A site that exposes aromatic rings among polar side chains on a set of β-strands poses a double problem: a binder must cover the greasy surface without leaving nearby hydrogen-bonding groups buried and unpaired. Here the site belongs to a GrpE protein homolog from Dothideomycetes, possibly a single domain of it, and the binder is a 118-residue nanobody. All structures and binding outcomes below are predictions, untested by experiment.

Target: MTDKILMATLKKHGLERFDPSPELERFDPNVHEAVFQTPMPDKEDGVCFFTQQKGFLLNGRVLRAAKVGVVKNS

Starting nanobody: EVQLQESGGGLVQAGGSLRLSCAASGSIDGINVGGWYRQAPGKQREVVAVINDEGDTKYVDSVKGRFTISRDNAKNTVYLQMNSLKPEDTAVYYCNVTIDLGGWEQEWGKGTLVTVSS

Predicted starting complex, target first:
């Protein structure tokens, strides 16, 4: 509950939380931090398949990279 | 140094259930990501389920609705409840954890065999 109120307030001031894994975004070291890698032959090499910690943008600038698991097929 | 101990594997008939446990010990502040992987004979190791420190999970499609990953942070233990087991679930199951030791580190268990007979 407190987190929802804080996030709504910060969003009014340009803070935006993002999660790259639902859309299987390609790993980008400018906005993501790879915390583990694993092979998944049925998925494209280099996509974010799981999010350990969501990232933050502030007015479009990366404030905190999303911490993700990345597919590494060999 | 961190060590992982898997338990709960064995032989079970199709339709049965098993619960795998993976206890982490050693110099560890906690598990950031817990996971279960499996490797069937002649196949690559594949992810089965992962869980983050907020309780979010992801499963491979073939086990959705049958397997449940969970964790007990006080015991640094990750569990896999496997229900409605099928012969194609036969594999060596490996626990994996991701931990922060000044950088992200993965540790693997030695594996526990699960055999599902028809």
């Amino acid at each position: 509950m407190t987190d929802k109120i804080l996030m709504a307030t910060l969003k009014k001031h340009g803070l935006e939380r993002f999660d790259p894994s639902p859309e299987l975004e390609r790993f980008d070291p400018n906005v993501h931090e790879a915390v583990f890698q694993t092979p998944m032959p049925d998925k494209e090499d280099g996509v974010c398949f799981f999010t350990q910690q969501k990232g933050f943008l502030l007015n479009g600038r990366v404030l905190r990279a999303a911490k993700v698991g990345v597919v590494k097929n060999s | 140094e961190v060590q992982l101990q898997e338990s709960g594997g064995g032989l079970v008939q199709a339709g049965g259930s098993l619960r795998l446990s993976c206890a982490a010990s050693g110099s560890i502040d906690g598990i950031n990501v817990g996971g279960w992987y499996r490797q069937a004979p002649g196949k690559q190791r594949e992810v089965v389920a992962v869980i983050n420190d907020e309780g979010d999970t992801k499963y491979v499609d073939s086990v959705k609705g049958r397997f449940t990953i969970s964790r007990d942070n006080a015991k640094n233990t990750v569990y896999l409840q496997m229900n409605s087991l099928k012969p194609e679930d036969t594999a060596v199951y490996y626990c994996n954890v991701t931990i922060d030791l000044g950088g992200w580190e993965q540790e693997w268990g030695k594996g526990t065999l699960v055999t599902v007979s028809s």

Numbering runs sequentially along each chain, not by an antibody scheme, and residues are the binder's unless labelled as the target's. At the start, CDR1 and CDR2 meet target F36, F50 and Q52, CDR3 meets target E33, V35 and K67, and the framework reaches target T38 and M40. Each variant is built on the best design so far, the incumbent, and compared with it.

The first variant combines V50I and I51M in CDR2, where V50 rests against target F50 and I51 grazes it. The expected effect is that binding gets neither stronger nor weaker. I50 also reaches target F36 and F49, and contacts appear elsewhere, but the wider footprint brings no evident benefit. The starting design stays.

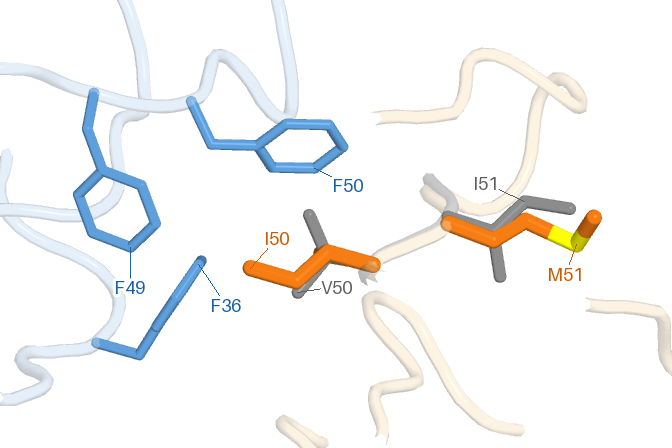
V50I and I51M beside target F36, F49 and F50, with old side chains gray, new ones orange and target residues blue. Only one of the repeated predictions is pictured each time, with dashes for its possible hydrogen bonds; the description keeps to bonds found in a majority of the models.

Next, I51V accompanies W104L in CDR3. The tryptophan hydrogen-bonds to target E33 and lies against target V35 and K67. The pair is predicted to reduce affinity. No reliable pose emerges. Leucine lacks the indole's breadth and hydrogen-bond donor, but I51V may share the blame.

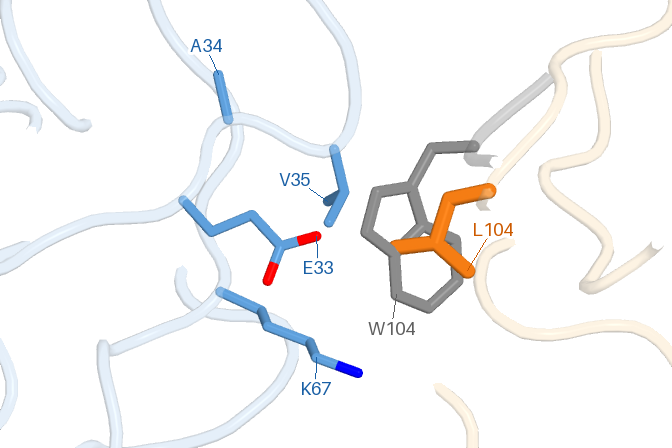
W104L with target E33, A34, V35 and K67.

T57N changes a CDR2 residue that only brushes target F50. Against the incumbent, it is predicted to win on binding. N57 makes the same marginal contact, so the contacts do not explain the gain. T57N is carried forward.

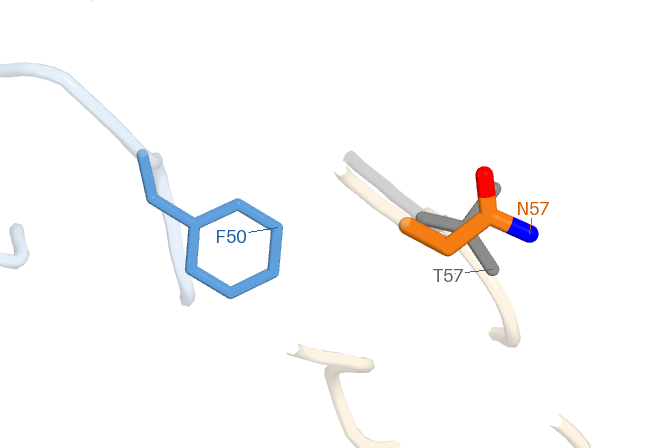
T57N beside target F50.

V33Y replaces a CDR1 valine nestled among target F36, F50 and Q52. The modelled hold on the target becomes far looser. The variant cannot be placed with confidence, plausibly because a phenol ring overfills a space suited to valine.

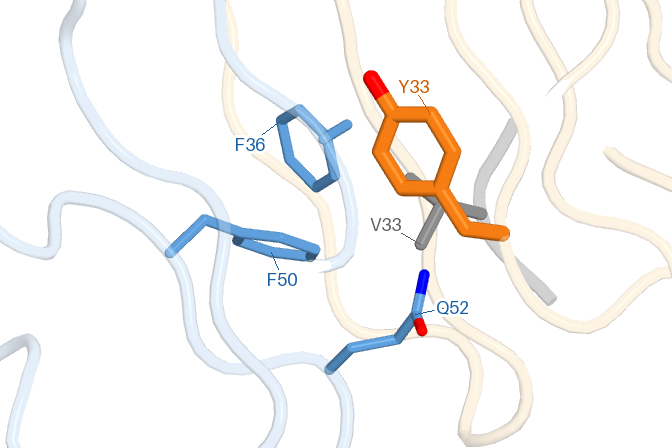
V33Y with target F36, F50 and Q52.

T98V alters a CDR3 threonine that leans on target V35. The predicted outcome is a gain of affinity. V98 keeps that contact and adds target F36. Exchanging a hydroxyl for a methyl preserves the branched shape and probably suits these nonpolar neighbours better. T98V joins T57N in the incumbent.

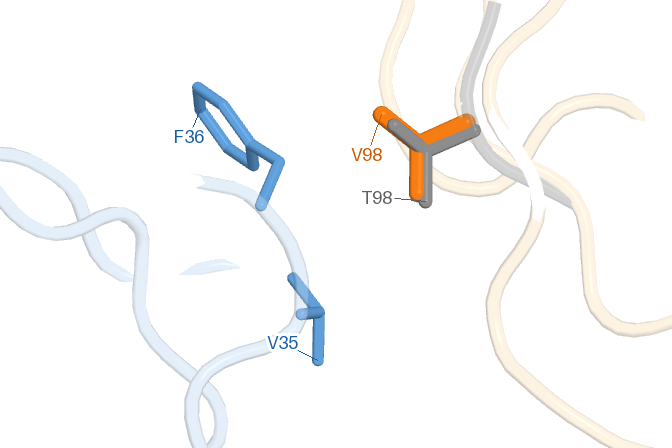
T98V beside target V35 and F36.

I51Y puts an aromatic ring where isoleucine skims target F50. The predicted effect is much weaker binding. Y51 still only skims that residue, and E54 gains a contact with target Q53, neither of which explains the loss. This position usually faces into a nanobody's fold, so tyrosine may disturb the support for CDR2.

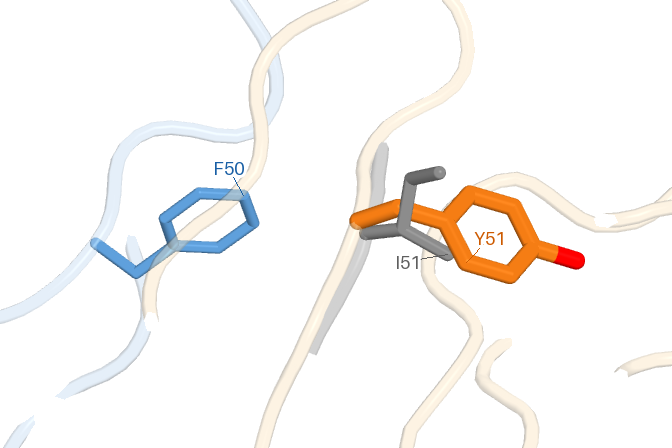
I51Y beside target F50.

N32Y in CDR1 is paired with V50P; the old residues touch target Q52 and F50, respectively. Against the incumbent, the pair is expected to lose heavily on binding. Y32 touches target Q52 and K67 and makes a backbone hydrogen bond to the former. P50 keeps target F50, while Q106 leaves target F36. This variant alone cannot assign the loss to either mutation.

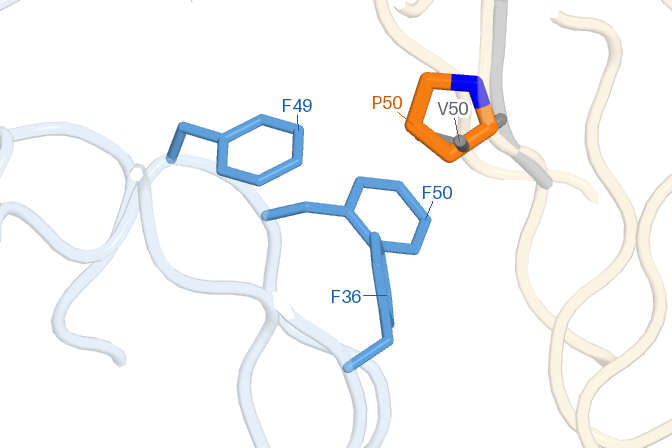
V50P with target F36, F49 and F50.

V50P is then made alone, again replacing the valine against target F50. The computed hold is about as tight as before, and the incumbent stays. Proline retains that contact, and Q106 again leaves target F36. The preceding loss therefore seems to require N32Y, though perhaps only in combination with proline.

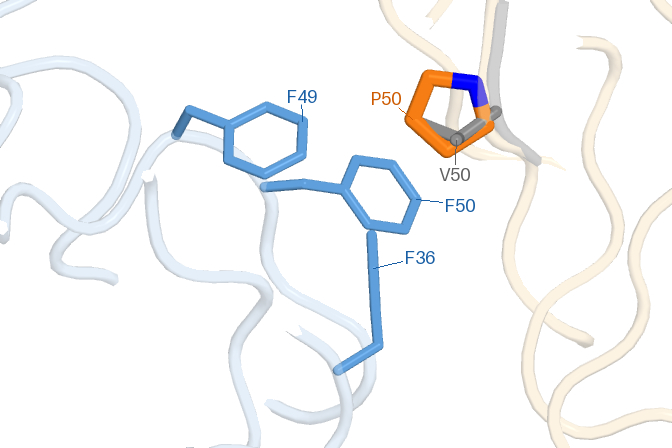
V50P on its own, with target F36, F49 and F50.

V33P returns to the valine among target F36, F50 and Q52. The predicted outcome is a loss of affinity. P33 has no persistent target contact, and D53 loses its hydrogen bond to target Q52, although W104 gains packing against target E33. Proline's constrained backbone may reshape CDR1 and shift the binder.

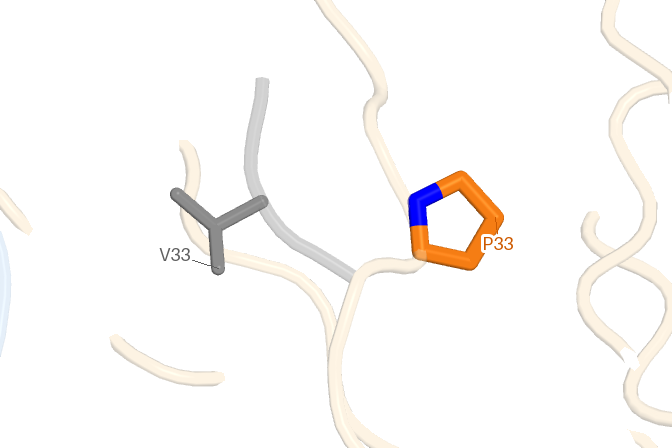
V33P, with the old binder laid onto the new pose and no target residue near enough to draw.

V33I adds just one carbon to the same valine, beside the same neighbours. The predicted effect is weaker binding. I33 still meets target F36, F50 and Q52, but N32 parts from target Q52 and Q106 from target F36. Even this much extra bulk may push adjacent residues off the surface.

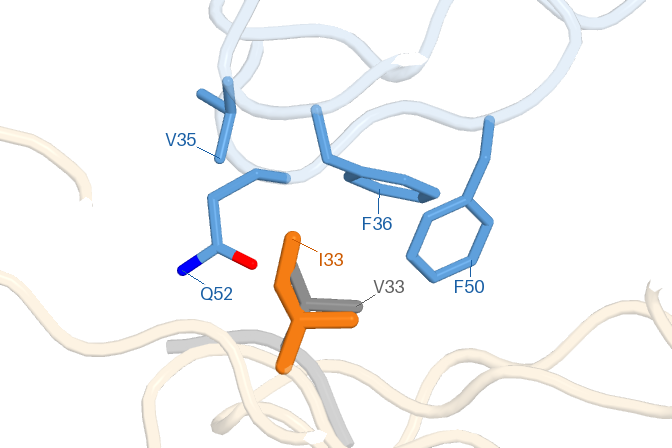
V33I with target V35, F36, F50 and Q52.

D53W replaces the CDR2 aspartate that hydrogen-bonds to target Q52. The mutation is predicted to reduce affinity sharply. W53 finds no lasting contact. A compact carboxylate can accept a hydrogen bond from the glutamine amide, and the bulky indole apparently offers nothing in exchange.

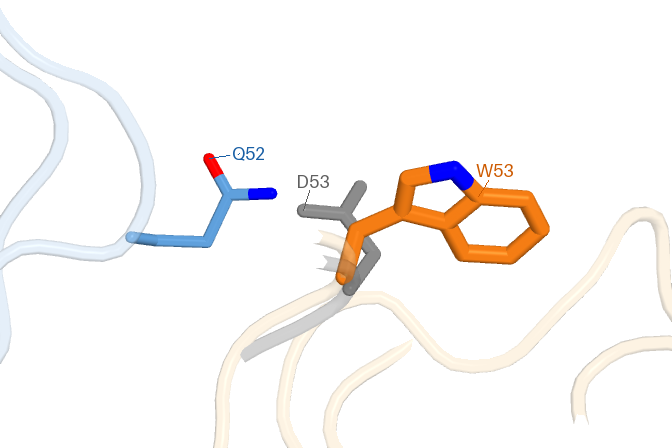
D53W beside target Q52.

N57T, at the fringe of target F50, comes with W104E, which replaces the indole contacting target E33, V35 and K67. Against the incumbent, the pair is predicted to lose on binding. E104 keeps target V35 and forms a salt bridge with target K67, but the bond to target E33 disappears, as does that from K58 to the backbone of target F49. Since N57T undoes an earlier gain, glutamate cannot be assigned the whole cost.

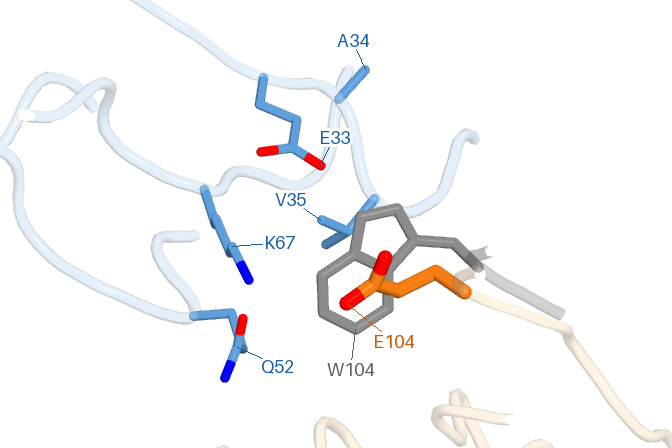
W104E with target E33, A34, V35, Q52 and K67.

N52F and D56V both lie in CDR2. N52 contacts target F50 and Q52 and hydrogen-bonds to the backbone of target T51, while D56 hardly reaches target F50. The modelled hold becomes much looser. No dependable pose is found. Phenylalanine cannot make the asparagine's hydrogen bond, a plausible cause, although the two mutations are not separated.

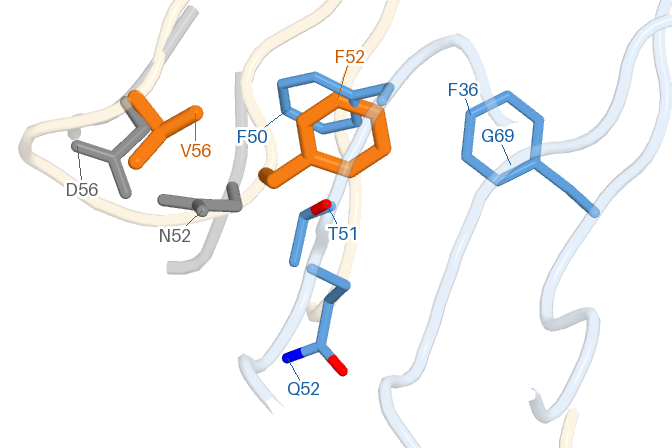
N52F and D56V laid onto the earlier design's pose, with target F36, F50, T51, Q52 and G69.

I51P revisits the isoleucine at the edge of target F50. The predicted outcome is a large loss of affinity. The binder's placement becomes uncertain. Proline removes a backbone hydrogen-bond donor and may distort the strand entering CDR2, consistent with the structural role inferred from I51Y.

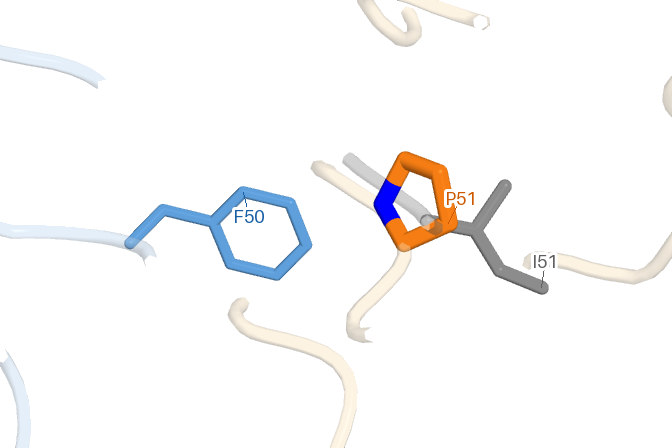
I51P laid onto the earlier design's pose, beside target F50.

G30R and N32Y change CDR1, where G30 has no stable target contact and N32 touches target Q52. The predicted effect is stronger binding. R30 also lacks a stable contact, Y32 lies against target Q52, and Q106 gains a hydrogen bond to the backbone of target Q37. The loop may settle differently, but neither mutation can be credited alone. N32Y now accompanies R30 and V50 instead of G30 and P50, so context seems to matter. Both mutations are kept.

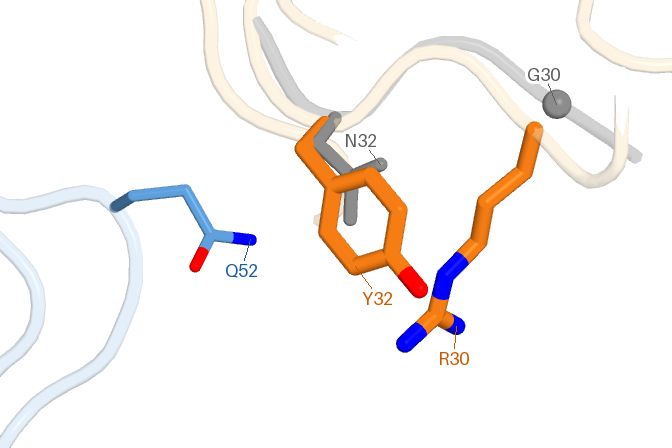
N32Y and G30R with target Q52.

V98I and W104T alter CDR3, where V98 covers target V35 and F36, and W104 engages target E33, V35 and K67. The pair is predicted to reduce affinity greatly. I98 retains only target F36, and T104 makes no sustained contact. N52 and D53 lose their hydrogen bonds to target Q52, and K58 its packing against target F49. Removing the indole may unseat the binder, though the larger I98 could contribute.

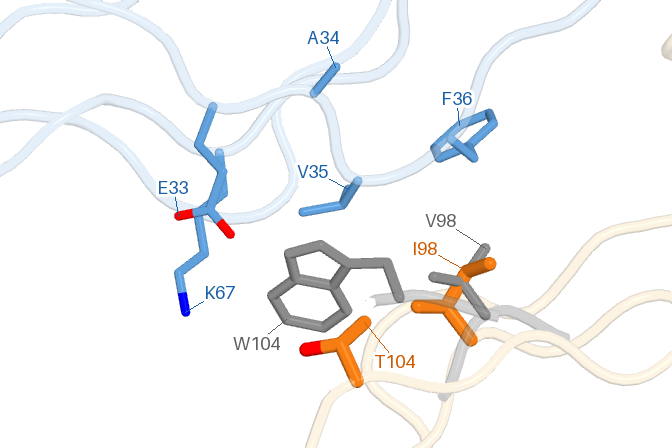
W104T and V98I with target E33, A34, V35, F36 and K67.

V98L changes only the valine against target V35 and F36. Against the incumbent, it is expected to lose on binding. L98 keeps both neighbours and framework Y37 gains contacts with target T38 and P39, but N52 loses its bond to the backbone of target Q52. The longer side chain may tilt the binder away from that strand.

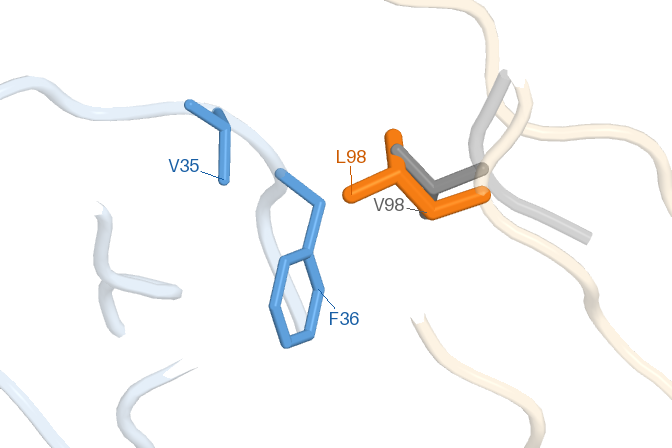
V98L beside target V35 and F36.

The best design carries G30R, N32Y, T57N and T98V. It is predicted to bind far better than the starting nanobody, and its interface is modelled with confidence.

Final nanobody: EVQLQESGGGLVQAGGSLRLSCAASGSIDRIYVGGWYRQAPGKQREVVAVINDEGDNKYVDSVKGRFTISRDNAKNTVYLQMNSLKPEDTAVYYCNVVIDLGGWEQEWGKGTLVTVSS

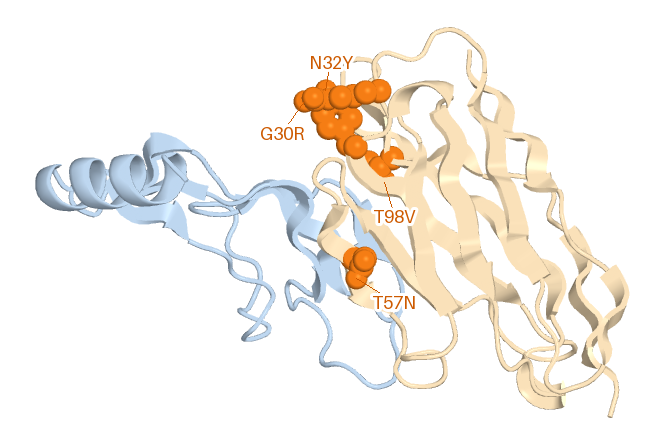
The final complex, with the target pale blue, the binder pale orange and side chains that differ from the start as orange spheres.

The predictions favor compact nonpolar side chains over target V35, F36 and F50. Valine beats every alternative tried on its own at positions 33 and 98, whereas position 50 appears more forgiving. Around this patch, they favor polar partners for the target's strands: N52 for the backbone of target T51 and Q52, and D53 for target Q52. K58 and Q106 add hydrogen bonds to the target backbone, though neither is tested by mutation.

The modelled interface also favors keeping W104, which combines broad packing with a hydrogen bond, although it is only ever replaced alongside another mutation. N57 and the pair R30 and Y32 are preferred for less evident reasons. The predictions argue against extra bulk at positions 33 and 98, proline at 33, tyrosine or proline at 51, aromatic replacements for the polar residues at 52 and 53, and combining Y32 with P50. On this surface, a close fit appears to count for more than added contacts.